The starting design was an antibody Fv modelled against the bacterial S23 ribosomal protein, with its CDR loops lying across the target's helices and the loop near its C-terminus.

Target: MPSNIAEGMTRPTIKDRIRFLHIARGSCAELRTQIYIGMEIDYIHREKGLQWVAETKEIAAMLSGLIHKQFDFGKC

Starting design: VH: QVQLVQSGAEVKKPGASVKVSCKASGYDFADNFIHWVRQAPGQGLEWMGYIEVGLGLTKYNEKFKGKATMTSDTSASTAYMELSSLRSDDTAVYYCARLDLQTLALDYWGQGTTVTVSS VL: DIVMTQSPSTLSASVGDRVTITCKASQSVDDDLAWYQQKPGKAPKLLISDATTLESGVPSRFSGSGSGTEFTLTISSLQPDDFATYFCQQSDLLPFTFGQGTKLEIK

Predicted starting complex, target first:
Amino acid sequence: MPSNIAEGMTRPTIKDRIRFLHIARGSCAELRTQIYIGMEIDYIHREKGLQWVAETKEIAAMLSGLIHKQFDFGKC
Amino acid sequence: QVQLVQSGAEVKKPGASVKVSCKASGYDFADNFIHWVRQAPGQGLEWMGYIEVGLGLTKYNEKFKGKATMTSDTSASTAYMELSSLRSDDTAVYYCARLDLQTLALDYWGQGTTVTVSS
Amino acid sequence: DIVMTQSPSTLSASVGDRVTITCKASQSVDDDLAWYQQKPGKAPKLLISDATTLESGVPSRFSGSGSGTEFTLTISSLQPDDFATYFCQQSDLLPFTFGQGTKLEIK
Repeated sequence: MPSNIAEGMTRPTIKDRIRFLHIARGSCAELRTQIYIGMEIDYIHREKGLQWVAETKEIAAMLSGLIHKQFDFGKC
Repeated sequence: QVQLVQSGAEVKKPGASVKVSCKASGYDFADNFIHWVRQAPGQGLEWMGYIEVGLGLTKYNEKFKGKATMTSDTSASTAYMELSSLRSDDTAVYYCARLDLQTLALDYWGQGTTVTVSS
Repeated sequence: DIVMTQSPSTLSASVGDRVTITCKASQSVDDDLAWYQQKPGKAPKLLISDATTLESGVPSRFSGSGSGTEFTLTISSLQPDDFATYFCQQSDLLPFTFGQGTKLEIK
């Protein structure tokens, strides 16, 4: 009985994969906003905060490239 | 409010080039895709391709490879499409539109840019 | 390429009528189908995404149904503002493709 549950799961569709990657990019943008606020209220040192902002931009760019790649997988 | 504003109408002679702009506002341009769609006079809609505007990554409908070149300028929140070696059958209205990544539908459209090619 | 075929090409109807436009795909596009309204001289406007989901700000008299290869757009009580051309579009596979359009004329 449990083995049939594993076999019944379908692979995520291209749309589902894009949706997941888009949500991940939204989380990066939210984190970036929180870092800017932290610098403004002096909870985060400006130099370190800017480094973290740059890292969130790099991650968002990788996620955008992955979304673009999903359109390659629709047909053989 | 999400808005896409395109450059004005163009009249060109055969063999010329034209570059249409599409300026976005009201959303984070850099995290999105701009699609281009053409509509010849009295005809339906034809998908031309897209650009992922942050990285400049493109996909073209095979029909328009070599005709269309899509670029972007994230600092200006603007996408561009250049049409080269214009012919009279390139006469059409060209639309830019934003891809909704949740549904893969084109949820916001520019007003269209009319390109007329005549000798 | 996935061919999208709409019927009818032209539809005449009166205010208050229930009208149905159909869209047939040459292969399954799952629910990756959108409906657009276009008025003369204007850009298309998204009405329905995911075959059945009504977009924000679109009147509730519009509805979509179907999946796979056959889809319908229904206007339950036609209004004067609904005079337009309607397009279906699949986004399951590049190149994205549109139906040829249905011109709705109000008498």

Numbering runs sequentially along each chain; binder residues carry VH or VL, and unprefixed residues are the target's. VL D31, VL D32 and VL D50 formed salt bridges with K15, while CDR-H3 lay against K15, I18, R19 and H22. CDR-H1 and CDR-H2 covered the helical surface around S64, I67 and H68, and VH Y50, VL L94 and VL F96 gathered around F71. Every structure and binding outcome here came from computation, and none was measured.

With VL L94S, the binder was predicted to bind more loosely than the starting design. The CDR-L3 leucine had rested against F71, and the mutant could not be placed reliably on the target. Serine was probably too small and polar to cover the aromatic ring.

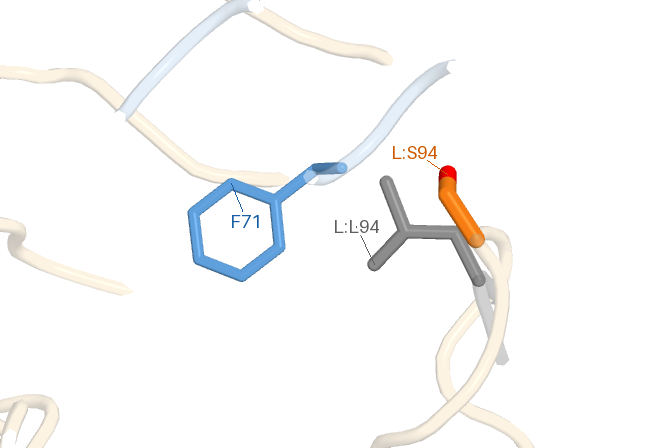
VL L94S beside target F71, with the old side chain in gray, the new one in orange and target residues in blue. Throughout, dashed lines are the polar contacts of just the one model drawn; the discussion ignores those that don't recur across predictions.

The VL L94R mutant showed far poorer predicted binding. Again, no dependable arrangement emerged once the leucine beside F71 was gone. Arginine has ample length but carries a charge, so together with serine it suggested that this position needed nonpolar character.

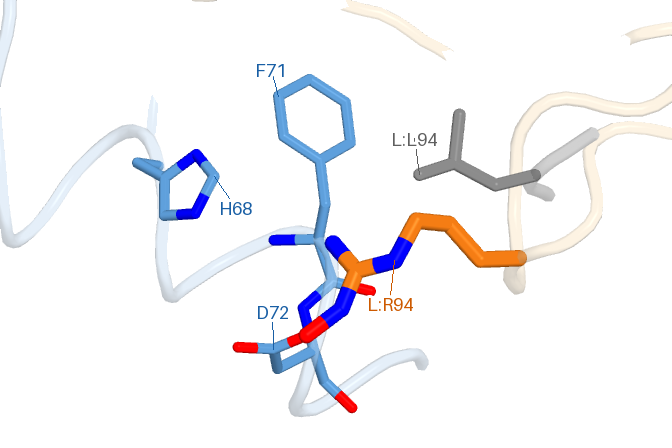
VL L94R with target H68, F71 and D72.

Once VH Y50S, VH L101Q and VL L94D were introduced, the Fv became a far weaker binder in the model. VH Y50 had hydrogen-bonded to H68 and leaned on H68 and F71, VH L101 had met I18 and H22, and VL L94 had covered F71. The mutant's placement was uncertain. Each replacement sacrificed hydrophobic surface, but their shares of the loss could not be separated.

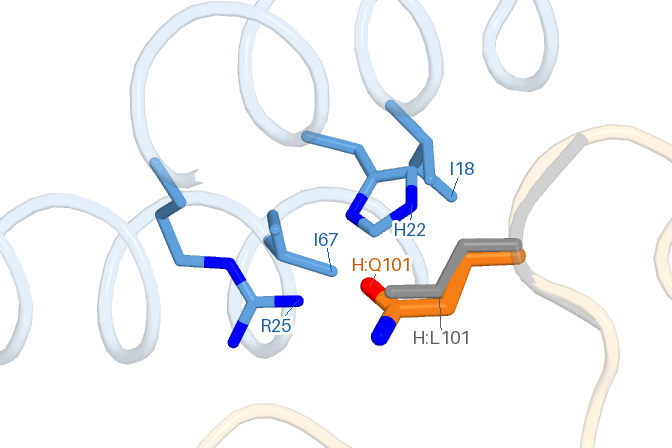
VH L101Q, laid onto the earlier design's pose, with target I18, H22, R25 and I67.

The VH L104D form was predicted to grip the target far less tightly. This CDR-H3 leucine had nestled against K15 and I18, and the aspartate version found no convincing fit. A nearby lysine might seem to invite an acid, but the cost of burying a carboxylate beside I18 probably outweighed any attraction.

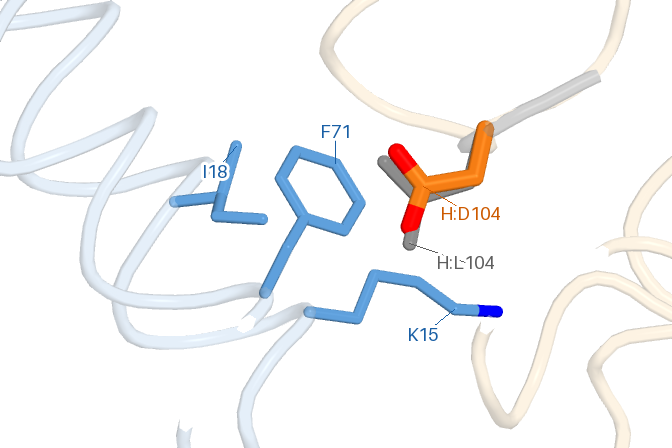
VH L104D, overlaid on the earlier design's pose, with target K15, I18 and F71.

With VH L57H, VH L101I and VL D32G, modelled binding was far looser. Originally, VH L57 had lain against H68, VH L101 against I18 and H22, and VL D32 had paired with K15. The new complex was too uncertain to interpret. Added polarity, altered branching or a more flexible CDR-L1 could each have contributed, and the starting sequence remained the working design.

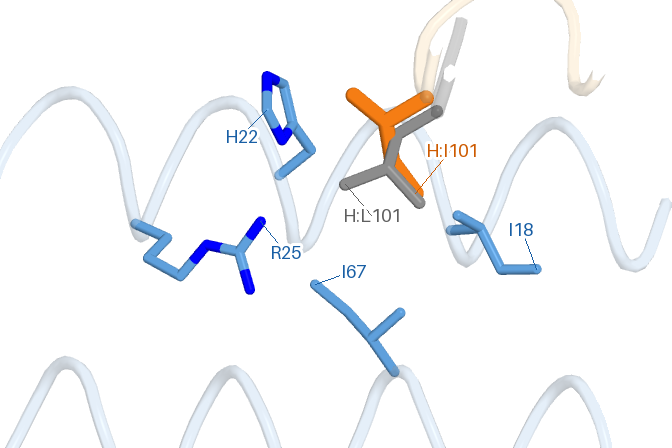
VH L101I with target I18, H22, R25 and I67.

The VL D32S mutant showed better predicted binding and became the working design. A CDR-L1 salt bridge with K15 gave way to a glancing contact, so the contacts alone did not explain the gain. Possibly, with VL D31 and VL D50 already serving that lysine, a neutral serine relieved crowding of negative charge.

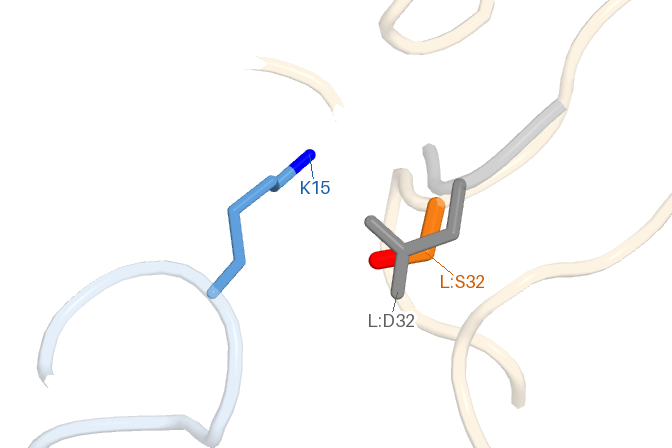
VL D32S beside target K15.

Once VH Q102D was introduced, predicted binding was about the same as in the working design, and the replacement was not kept. Glutamine and aspartate both made a backbone hydrogen bond to R19. An interaction through the main chain would plausibly tolerate such a side-chain swap.

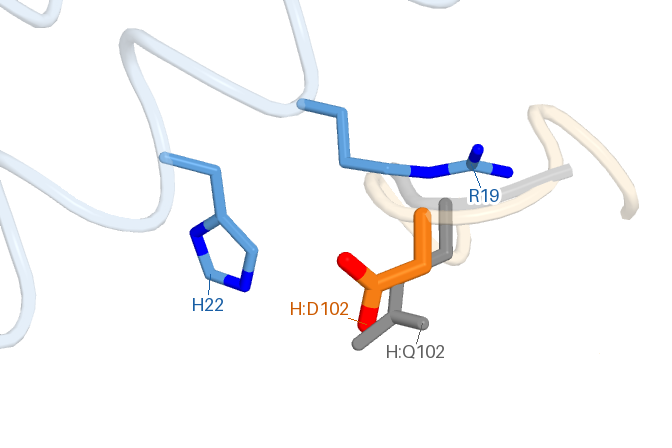
VH Q102D with target R19 and H22.

The VH L99D form had a far weaker computed grip. The CDR-H3 leucine had only grazed F71, yet the mutant had no trustworthy position on the target. Charge near that ring may have been costly, or the leucine may have supported the loop's shape; its slight contact did not account for so large a loss.

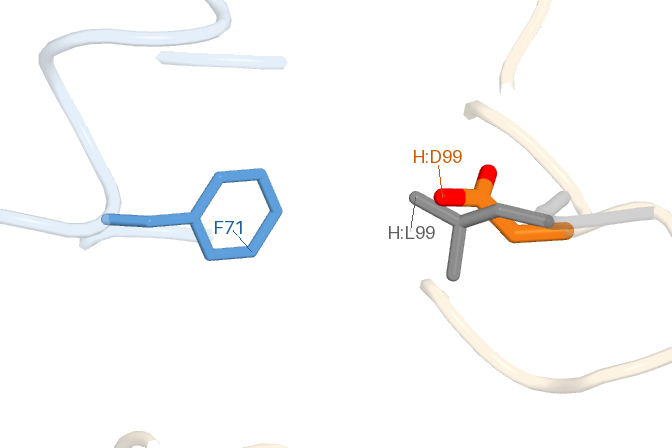
VH L99D, superimposed on the earlier design's pose, beside target F71.

With VH F33W, the Fv was predicted to bind more tightly, and this replacement joined VL D32S in the working design. The CDR-H1 phenylalanine had contacted I67, H68 and F71, whereas tryptophan settled against S64 and I67. Its broader ring presumably fitted that stretch of helix better while preserving hydrophobic contact with I67.

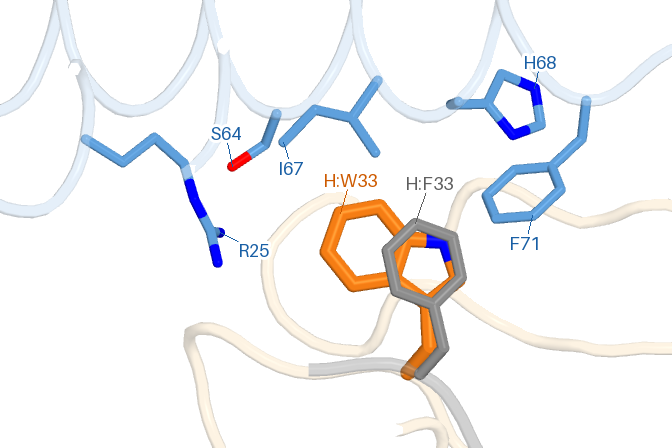
VH F33W with target R25, S64, I67, H68 and F71.

The VH W33D mutant showed far poorer computed binding. Without the indole against S64 and I67, the complex could not be modelled with confidence. A short, charged side chain was probably a poor partner for I67, which both aromatic residues had covered.

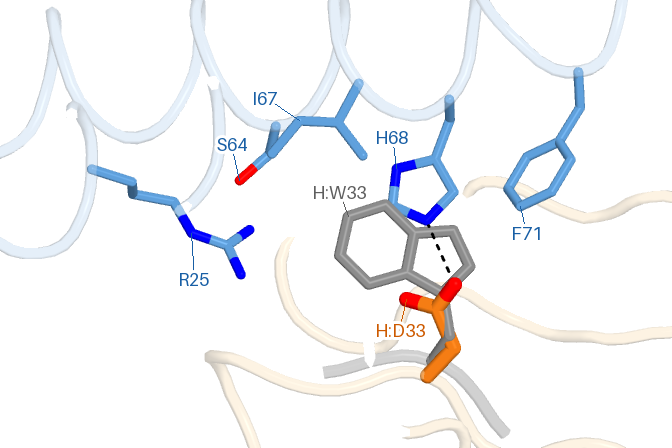
VH W33D with target R25, S64, I67, H68 and F71.

Once VH E52N was introduced, the Fv became a weaker predicted binder. Both side chains at this CDR-H2 position merely brushed S64, but elsewhere VL L93 lost its contact with F73. That hinted at a shift in how the binder sat, though the local contacts offered no clear cause.

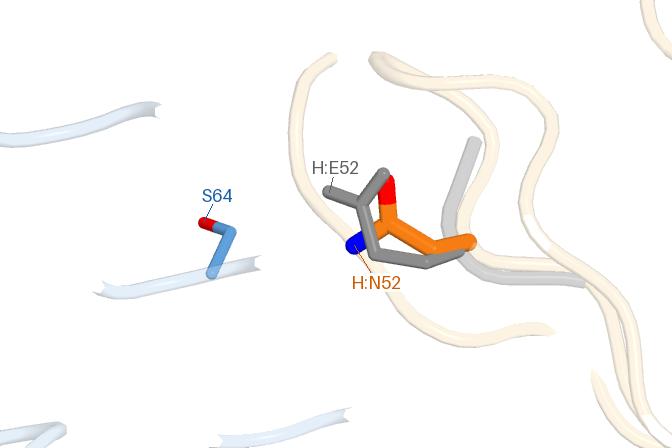
VH E52N beside target S64.

The form carrying VH W33M, VH E52L and VH T58Q was expected to grip less tightly. VH M33 met F71 instead of S64 and I67, VH L52 made fuller contact with S64, and VH Q58 skimmed H68 as threonine had. Contacts of VH L55 with A61 and VL L93 with F73 disappeared. Losing tryptophan may have outweighed the new packing, but no replacement was isolated and none was kept.

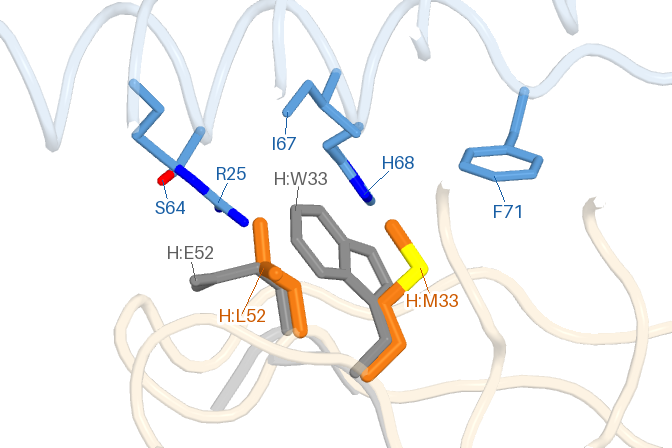
VH W33M and VH E52L with target R25, S64, I67, H68 and F71.

With VH L57H alone, predicted binding was looser. Histidine lay against H68 as leucine had, while VL L93 again parted from F73. The flatter, more polar ring may have seated CDR-H2 differently, so keeping the same partner did not guarantee an equally good fit.

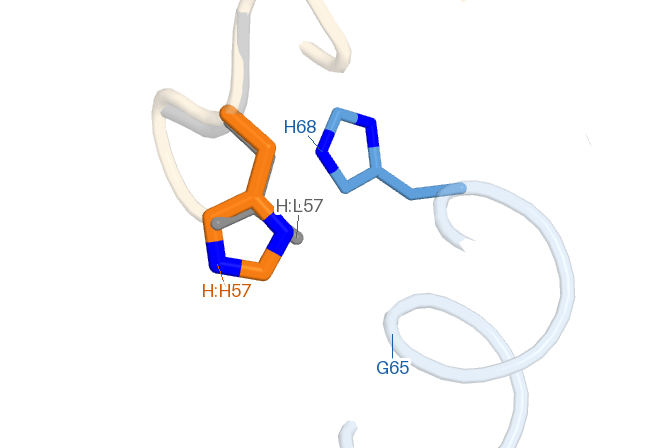
VH L57H with target G65 and H68.

The mutant combining VH E52F, VH Q102M and VL D30Y showed better predicted binding and became the working design. VH F52 pressed against S64 and VL Y30 against T13, where the acids had scarcely reached. VH M102 retained the backbone hydrogen bond to R19 and added packing with R19 and H22, although VL L93 lost contact with F73. Broader nonpolar coverage probably helped, but the credit belonged to the set.

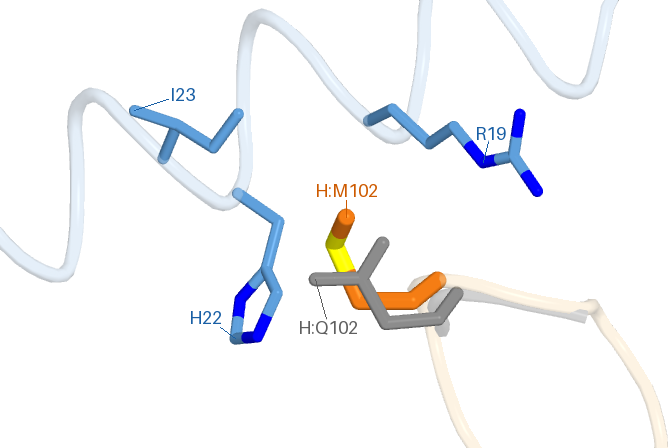
VH Q102M with target R19, H22 and I23.

Once VL L93R was introduced, the Fv was predicted to be neither appreciably tighter nor weaker, and leucine stayed. Both side chains rested against G74. Arginine's aliphatic stem may have supplied that contact while its charge stayed in solvent, an option apparently lacking at neighbouring VL position 94.

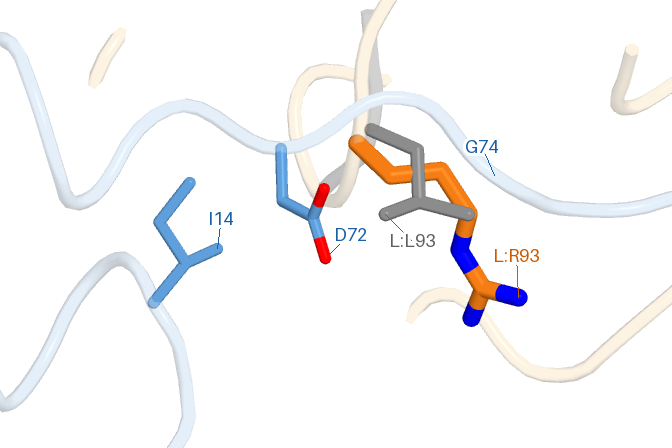
VL L93R with target I14, D72 and G74.

The best design overall carried VH F33W, VH E52F, VH Q102M, VL D30Y and VL D32S. Its predicted binding was far better than the starting design's, with moderate confidence in the modelled interface.

Final design: VH: QVQLVQSGAEVKKPGASVKVSCKASGYDFADNWIHWVRQAPGQGLEWMGYIFVGLGLTKYNEKFKGKATMTSDTSASTAYMELSSLRSDDTAVYYCARLDLMTLALDYWGQGTTVTVSS VL: DIVMTQSPSTLSASVGDRVTITCKASQSVYDSLAWYQQKPGKAPKLLISDATTLESGVPSRFSGSGSGTEFTLTISSLQPDDFATYFCQQSDLLPFTFGQGTKLEIK

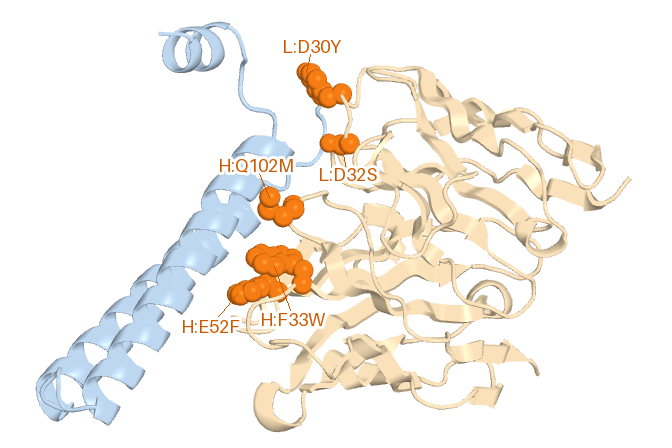
The whole final complex, with the target in pale blue, the binder in pale orange and side chains that differ from the start as orange spheres.

Against this target, the predictions favored a hydrophobic core: VL L94, VL F96, VH Y50 and VH L99 around F71, and VH L101 and VH L104 over I18. Along the helix bearing S64, I67 and H68, they preferred tryptophan at VH 33 and leucine over histidine at VH 57. Aromatics at VH 52 and VL 30, with methionine at VH 102, were favored as a group.

Polar anchors in the final model came from VH D31 at R25, VH Y50 and VH K59 at H68, the VH 102 backbone at R19, and the acids VL D31 and VL D50 at K15, with serine preferred over a further acid at VL 32. VH 102 and VL 93 tolerated the charged residues tried. The predictions argued against asparagine at VH 52 and serine at VL 94, and most strongly against charge in the core: aspartate at VH 33, VH 99 or VH 104, or arginine at VL 94.